User: The target is the uncharacterized protein YDL144C from Saccharomyces cerevisiae.

Target sequence: MSRILVIGAGGVGVITALSLWLKKESDVSLVVRSDYDRVLKHGYTIESCDYGRLEGWRPHHIYSSVEDAASAADNQGYNYIVVTTKNIIDGPVNSRVSNIIRPVLEKNKELHGPQLTTHILLVQNGIDIEKEIWAEFPREQYRYTVLSGIQLIGSTKIGSGHISQVGQDHLSCGAFDPQDAAAIQAANDFVRMYSNEGQNFVEFDPRVRYSRWKKLLYNAAINTSTALVGLDVPRCLEFGVNKKSTEIEVFHPAMREIIAIAASEGIIIEEEFITMFTEITRKKVFKPSMCVDCEKGQLMELEVILGNPIRIAKRNGVATPTLSILYNLLVLVQAKLKERKGLLKFDEKTATLVDE

Starting nanobody, numbered sequentially: QLQLVESGGGLVQAGGSLRLSCTASGSTESMGWFRQGPGKEREFVAVISGSGGKTYYVDSVKGRFTISRDNAKNTLYLQMNSLKSEDTAVYYCAARGYEGWSFDYWGKGTRVTVSS

Structure prediction before any mutation:
């Protein structure tokens, strides 16, 4: 029986915990920060297109923090750590994935030493997201694997303890290191534990890097553009000059640049995906996740979606005129959000940043 | 310890052709060509998939350069036609191993000089 800790209790995290709980093959723990007291008293109300309506639902365990989950008296060590939080590498240090998971990795090592391999599943957007884990946790000191979860789901927290899932759950799970046999096995095991008799769709992903670069076409072109202007995808397309300029002058060039960068890393993405990703949300009146985050005053996953690919492009000599404009404008939007949160201060008398 | 050895560089007049070769010491996944012109940063040129069925070229060489591979010989080729002075560079062969995430293996390069 696998012990699973899900970190992050937004729409994705709660449905992930529910799917694992329904399978009855796992001991499921969830870190529920701001909603902890509400969920402790009343459980979740879940309206799911996949799993139906649930009232008063809780996983086997809930905690108010990762440290509390790690230090719990009945903690026997977690086999899986499932990270569903946003990855804001330019944000507060305590929001770094390595810092978030460290208490669990240390506790697992204290309890079991080398006998427990910890499987870290990153259900987060972007590329190069695994590199922080490898840099911060040397393999000679820690026993772990790093897995990739690409989840396509329409699930949103619509109130305290209230989750609405209107889009079917699709999860692709694989190993970041394609030669790590333990990681491959752990990914296949997670696919089995997550699968719910056709109610969801989950598969093993043998080509994690290809899949993440492919999804980046949408994230780097559409998530970013909609976040910058505060519009849903249909409005971005219909408001363009002659109803064409947004896709022809913004979306398609950004996607072509991502294809070029992936190619310079040895990953060839078919150009047909430019049309596919432009069309899949053309008629769906909703805002992509980065746009929603920005409107809620939350920091964006800017570096893992745009910053990292641009840095790869510079290293490999690939031109990114469209991505660079989007990135630099969104850097300003991110700074505005940081200023509102008190993470950045500007001295108006000197017209300079404070602490310089 | 995969090793890559380029050959076929030389001096050629503008409008001319050259064919570069790169022999790998073992099997590879994707292989590609990069180049570094005088006083410039290294830049990506072209890539071919492990099977040889898919290719990608940067716009500046598309239609003039052809990348190919012979997997029985572990050899990568770059046929360069209609050469221009701006194609003058050291050309590097790069390979992705089956274990790798990016181009981790590099040759020492072969010099191509295009005279006007």
């Amino acid at each position: 029986m696998s012990r699973i800790l899900v970190i992050g209790a937004g729409g994705v995290g709660v449905i992930t915990a529910l799917s694992l709980w329904l399978k009855k093959e796992s001991d499921v723990s969830l870190v529920v920060r701001s909603d902890y007291d509400r969920v402790l008293k009343h459980g979740y109300t879940i309206e799911s297109c996949d799993y139906g309506r649930l009232e008063g639902w809780r996983p086997h365990h809930i905690y108010s923090s990762v440290e509390d989950a790690a230090s719990a008296a009945d903690n026997q060590g977690y086999n899986y750590i499932v990270v569903t939080t946003k990855n804001i590498i330019d944000g507060p240090v305590n929001s770094r994935v390595s810092n978030i998971i460290r208490p669990v990795l240390e506790k697992n090592k204290e309890l079991h030493g080398p006998q427990l391999t910890t499987h870290i599943l990153l259900v987060q957007n972007g590329i190069d997201i695994e590199k922080e884990i490898w840099a911060e946790f040397p393999r000679e000191q820690y026993r772990y694997t790093v897995l990739s979860g690409i989840q396509l789901i329409g699930s949103t927290k619509i109130g305290s303890g209230h989750i609405s899932q209107v889009g079917q759950d699709h999860l692709s799970c694989g190993a970041f290191d394609p030669q790590d046999a333990a990681a491959i096995q752990a990914a296949n095991d997670f696919v089995r534990m997550y699968s719910n008799e056709g109610q969801n769709f989950v598969e093993f992903d043998p080509r994690v890097r290809y899949s993440r670069w492919k999804k980046l076409l949408y994230n780097a072109a559409i998530n970013t553009s909609t976040a910058l202007v505060g519009l849903d995808v249909p409005r971005c397309l219909e408001f363009g000059v002659n109803k064409k300029s947004t896709e022809i002058e913004v979306f398609h060039p950004a996607m072509r640049e991502i294809i070029a960068i992936a190619a310079s890393e040895g990953i060839i993405i078919e150009e047909e995906f430019i049309t596919m990703f432009t069309e899949i949300t053309r008629k769906k009146v909703f805002k992509p996740s980065m746009c929603v985050d920005c409107e809620k005053g939350q920091l964006m996953e800017l570096e893992v979606i745009l910053g990292n690919p641009i840095r790869i492009a510079k290293r490999n000599g690939v031109a990114t005129p469209t991505l660079s404009i989007l990135y630099n404008l969104l850097v300003l939007v991110q700074a505005k959000l940081k200023e509102r949160k008190g993470l950045l201060k500007f001295d108006e008398k000197t017209a300079t940043l404070v602490d310089e | 310890q995969l090793q890559l050895v380029e050959s076929g560089g030389g001096l050629v007049q503008a409008g001319g052709s050259l064919r570069l070769s790169c022999t790998a010491s073992g099997s590879t996944e994707s292989m590609g060509w990069f180049r570094q012109g005088p006083g410039k940063e290294r830049e990506f040129v072209a890539v071919i998939s492990g099977s040889g069925g898919k290719t990608y070229y940067v716009d500046s060489v598309k239609g003039r350069f052809t990348i190919s591979r012979d997997n029985a010989k572990n050899t990568l080729y770059l046929q360069m036609n209609s050469l221009k002075s701006e194609d003058t560079a050291v050309y590097y062969c790069a390979a992705r191993g089956y274990e790798g995430w990016s181009f981790d293996y590099w040759g020492k390069g072969t010099r191509v000089t295009v005279s006007s």

Advisor: Every structure and binding effect discussed here is predicted rather than measured.

User: True or false: changing the binder's Ser30 to Ala, Ser49 to Asn and Gly50 to Pro would boost affinity.

Advisor: False; predicted affinity stays level, and the start remains the running best. Ala30 still touches target Gly266 but lacks the hydroxyl that hydrogen-bonds to its backbone. Binder position 49 only grazes target Ile268 either way, and position 50 has no lasting contact.

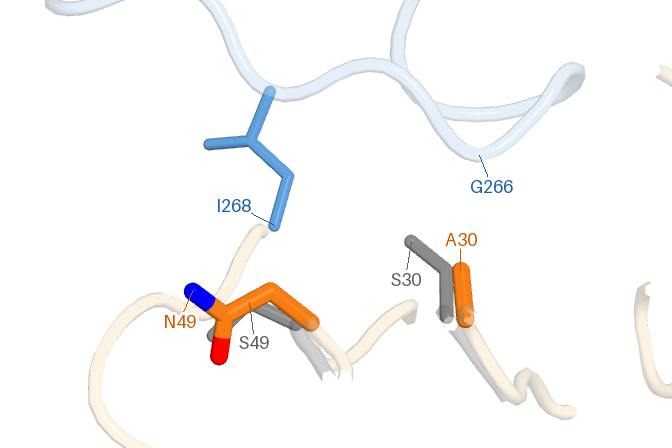
Ser30 to Ala and Ser49 to Asn, old side chains gray and new ones orange, with target Gly266 and Ile268 in blue. Only one of the repeated predictions is pictured each time, with dashes for its possible hydrogen bonds; the text goes by what most predictions agree on, which may be fewer bonds.

User: Which direction does affinity move with Ser30 to Thr, Glu99 to Ser and Trp101 to Arg?

Advisor: Upward, by prediction, making this candidate the running best. Thr30 keeps the hydrogen bond to target Gly266. Trp101 lies against target Trp134, Phe176 through Pro178, and Arg209, whereas Arg101 merely brushes Arg209, whose hydrogen bond passes to the backbone of binder Gly100. Ser99 touches target Gln179 more lightly than glutamate does. Removing an acid and adding a base may suit the area around target Asp177, but no replacement is isolated.

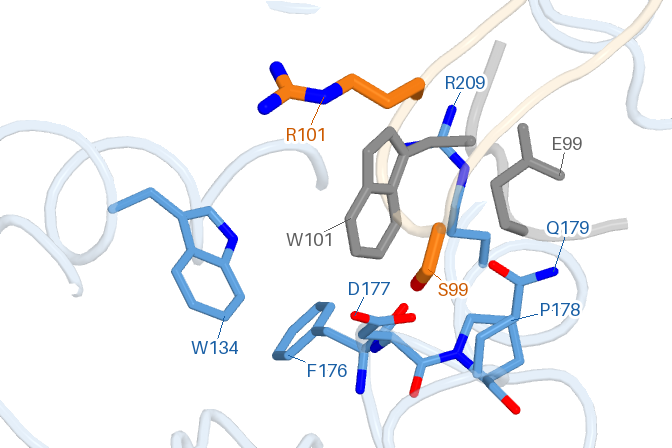
Trp101 to Arg and Glu99 to Ser, with target Trp134, Asp177, Gln179 and Arg209.

User: Determine whether binding rises after Thr30 to Ser, Gly50 to Asp and Phe103 to Trp.

Advisor: No, computed binding stays flat, so none is kept. Trp103 covers target Ser264 through Gly266 as phenylalanine does, adding a hydrogen bond to the Ser264 backbone. Ser30 preserves threonine's bond, and Asp50 finds no steady partner.

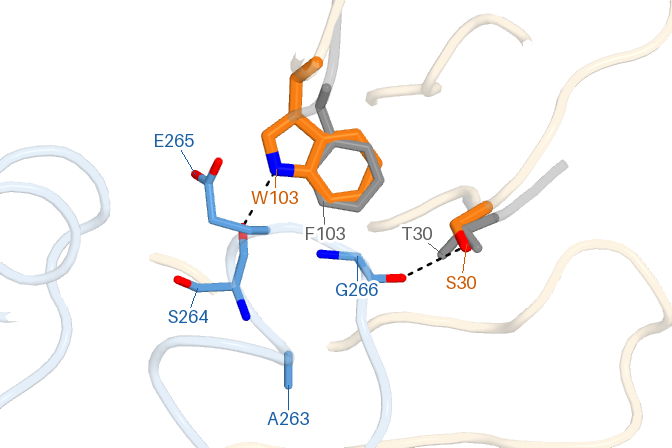
Phe103 to Trp and Thr30 to Ser, with target Ala263 through Gly266.

User: Does Gly50 to Asp alone do anything to binding?

Advisor: Yes, it strengthens predicted binding and joins the running best. Neither residue touches the target consistently, so the contacts don't explain the gain.

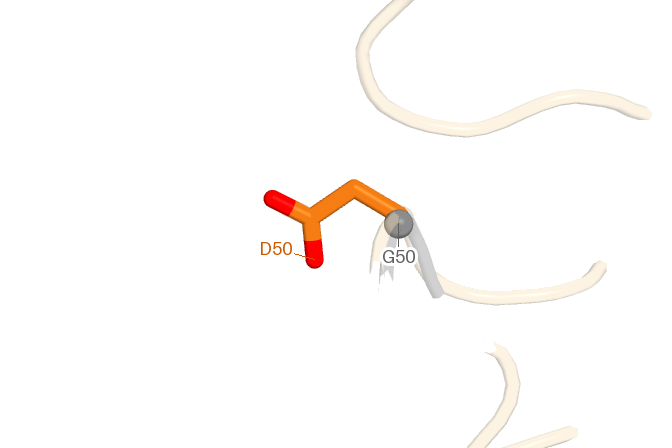
Gly50 to Asp, with no target residue close enough to draw.

User: True or false: Glu29 to Asp would boost affinity.

Advisor: False; modelled affinity holds level, and Glu29 stays. The replacement shortens the side chain while keeping its charge, and neither version engages the target.

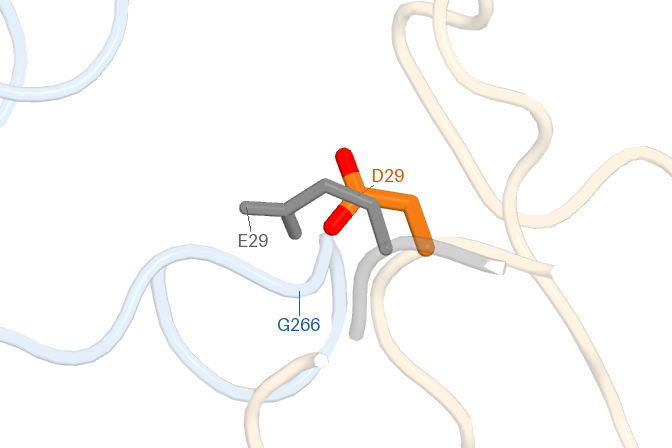
Glu29 to Asp, with target Gly266.

User: Which way does affinity move with Thr30 to Ser and Ala95 to Thr?

Advisor: Downward in the prediction, so both are dropped. Ser30 retains the bond to target Gly266, and binder position 95 has no stable target contact. The larger, branched Thr95 might disturb the nanobody itself, but the contacts leave the cause open.

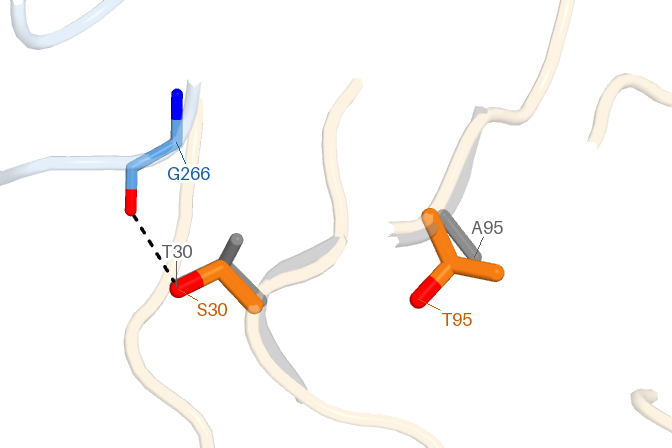
Thr30 to Ser and Ala95 to Thr, with target Gly266.

User: Determine whether binding rises after Tyr56 to Val.

Advisor: No, predicted binding falls, and Tyr56 stays. Its ring spans Ile259, Ala260 and Ala263 on a target helix, while valine reaches only Ala263. This nonpolar patch apparently needs reach as well as hydrophobicity.

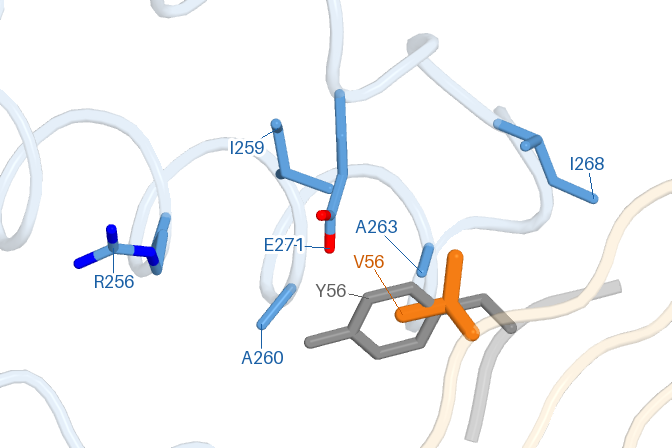
Tyr56 to Val, with target Ile259, Ala260 and Ala263.

User: Do Thr28 to Leu, Thr30 to Ser, Asp50 to Ser, Lys54 to Arg and Tyr98 to Trp together affect binding at all?

Advisor: Not really; the candidate is predicted to be neutral, and the running best stands. Like lysine, Arg54 rests against target Ile268 and forms a salt bridge with Glu270. It adds a hydrogen bond to the Ile268 backbone but approaches the target's similarly charged Arg207. Either ring at binder position 98 meets target Gln179, Ser30 keeps its bond, and positions 28 and 50 remain unengaged.

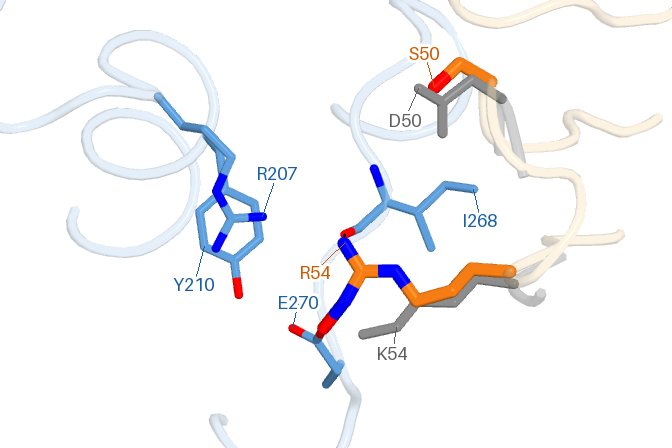
Lys54 to Arg and Asp50 to Ser, with target Arg207, Ile268 and Glu270.

User: True or false: Thr30 to Ser, Ser49 to Asp, Lys54 to Arg and Tyr98 to Trp would boost affinity.

Advisor: True, computed affinity goes up slightly, and all four enter the running best. Arg54 again adds its bond to target Ile268, which Asp49, like serine, only skims. Ser30 and Trp98 preserve the contacts with target Gly266 and Gln179. These interactions closely resemble the previous candidate's, so the small gain has no clear source.

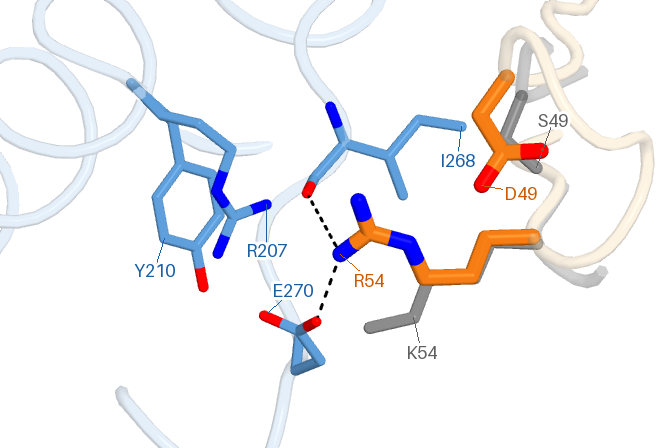
Lys54 to Arg and Ser49 to Asp, with target Arg207, Ile268 and Glu270.

User: Which direction does affinity move with Asp49 to Ser?

Advisor: Nowhere; predicted affinity stays put, and Asp49 remains. Both residues make only glancing contact with target Ile268, suggesting that the charge here matters little.

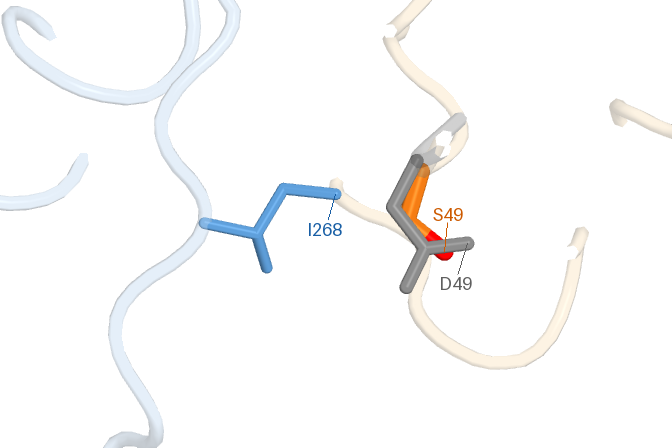
Asp49 to Ser, with target Ile268.

User: Determine whether binding rises after Asp50 to Ser.

Advisor: No, modelled binding stays flat, so Asp50 is retained. Neither side chain has a steady target partner. The earlier gain at this position may reflect losing a flexible glycine more than acquiring a charge, though candidates that combine that loss with other replacements show no benefit.

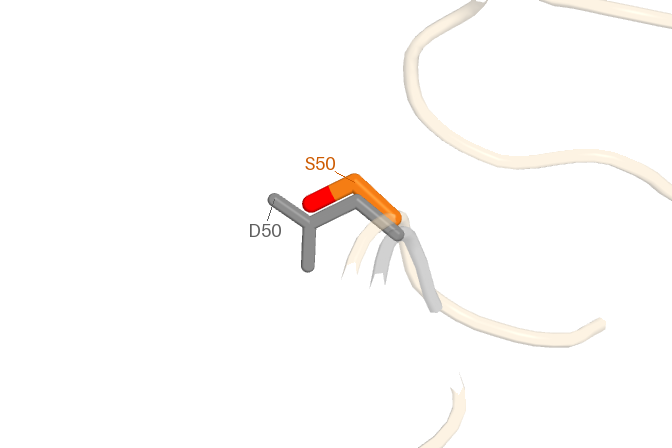
Asp50 to Ser, with no target residue near enough to show.

User: Do Tyr56 to Met and Arg96 to Asn do anything to binding?

Advisor: Yes, they weaken predicted binding greatly, and neither is kept. Met56 reaches target Ile259 and Ala263 but loses Ala260. Asn96 removes a positive charge near target Arg209, yet gives up contact with Gly266. Elsewhere, binder Phe44 loses target Val318, and binder Ser99 loses its hydrogen bond to target Asp177. Poorer helix coverage would fit the valine result, but either replacement could drive the drop.

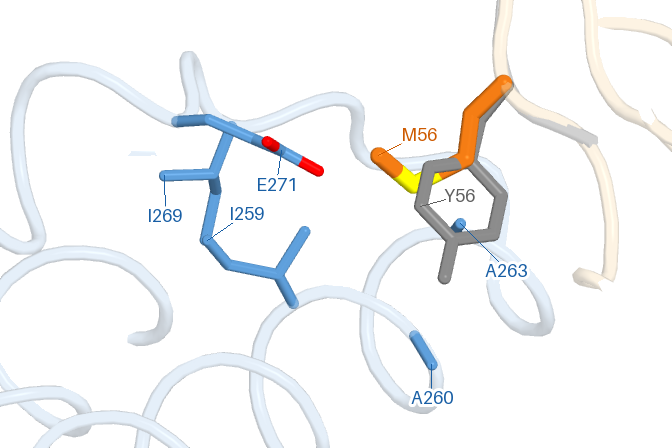
Tyr56 to Met, with target Ile259, Ala260 and Ala263.

User: True or false: Asp50 to Pro and Arg54 to Lys would boost affinity.

Advisor: False; expected affinity stays level, leaving the running best unchanged. Lys54 still leans on target Ile268 but here lacks both the backbone bond and the Glu270 salt bridge. Avoiding target Arg207 may compensate. Pro50, like aspartate, makes no lasting contact.

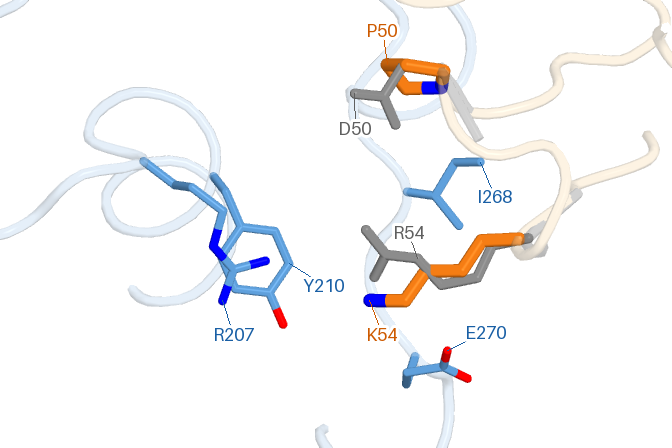
Arg54 to Lys and Asp50 to Pro, with target Arg207, Ile268 and Glu270.

User: Which way does affinity move with Asp50 to Ser, Arg54 to Lys and Ser99 to Ala?

Advisor: Nowhere, by prediction, so the running best holds. Lys54 loses the bond to target Ile268 but keeps the Glu270 salt bridge, and Ser50 stays unengaged. Ala99 still touches target Gln179 but has no hydroxyl for Asp177, suggesting that this hydrogen bond is dispensable.

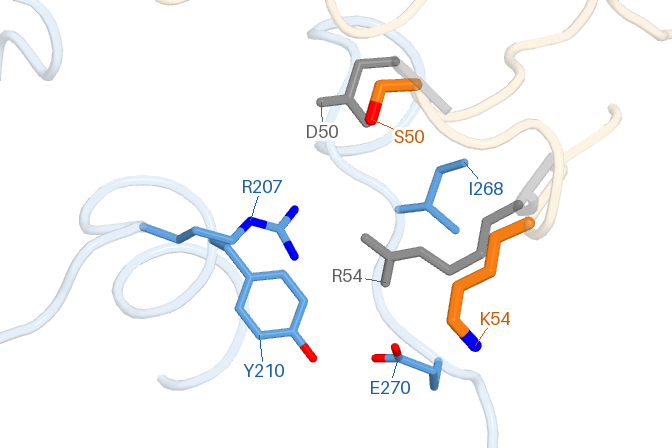
Arg54 to Lys and Asp50 to Ser, with target Arg207, Ile268 and Glu270.

User: Which design is best overall?

Advisor: The ninth candidate, predicted to bind far better than the start, with a confidently modelled interface: QLQLVESGGGLVQAGGSLRLSCTASGSTESMGWFRQGPGKEREFVAVIDDSGGRTYYVDSVKGRFTISRDNAKNTLYLQMNSLKSEDTAVYYCAARGWSGRSFDYWGKGTRVTVSS

It differs from the start at Asp49, Asp50, Arg54, Trp98, Ser99 and Arg101. In this model, Arg101 forms a salt bridge with target Glu130 and lies against target Lys131 and Arg209.

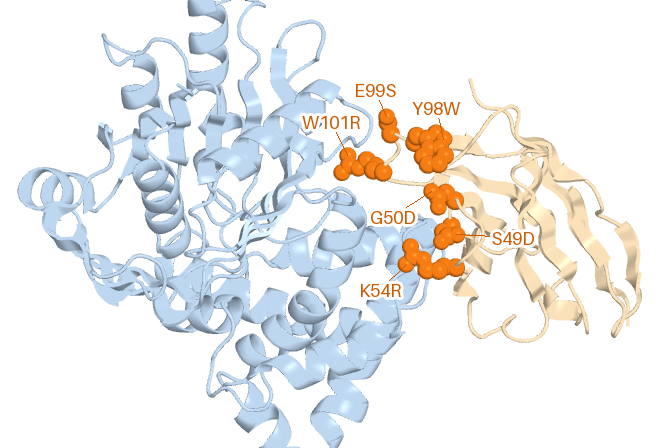
The whole final complex, target pale blue and binder pale orange, with side chains that differ from the start as orange spheres.

User: What does this target want from a binder?

Advisor: The predictions favor broad nonpolar coverage of the target from Ile259 to Ile268, supplied by binder Tyr56, Phe44, Val47 and Phe103. Phe44 also makes a backbone hydrogen bond with target Asn316, though no candidate varies Phe44 or Val47.

Around that core, they favor Lys or Arg at binder position 54 near target Glu270, and a small, uncharged residue at 99 together with Arg101. Ser or Thr fits at 30, and Tyr or Trp at 98. Asp beats Gly at 50 without steady target contact, and Ser does about as well as Asp.

They argue against shrinking Tyr56, especially to Met alongside Arg96 to Asn, and against Ala95 to Thr combined with Thr30 to Ser. An extra hydrogen bond does not reliably improve predicted binding.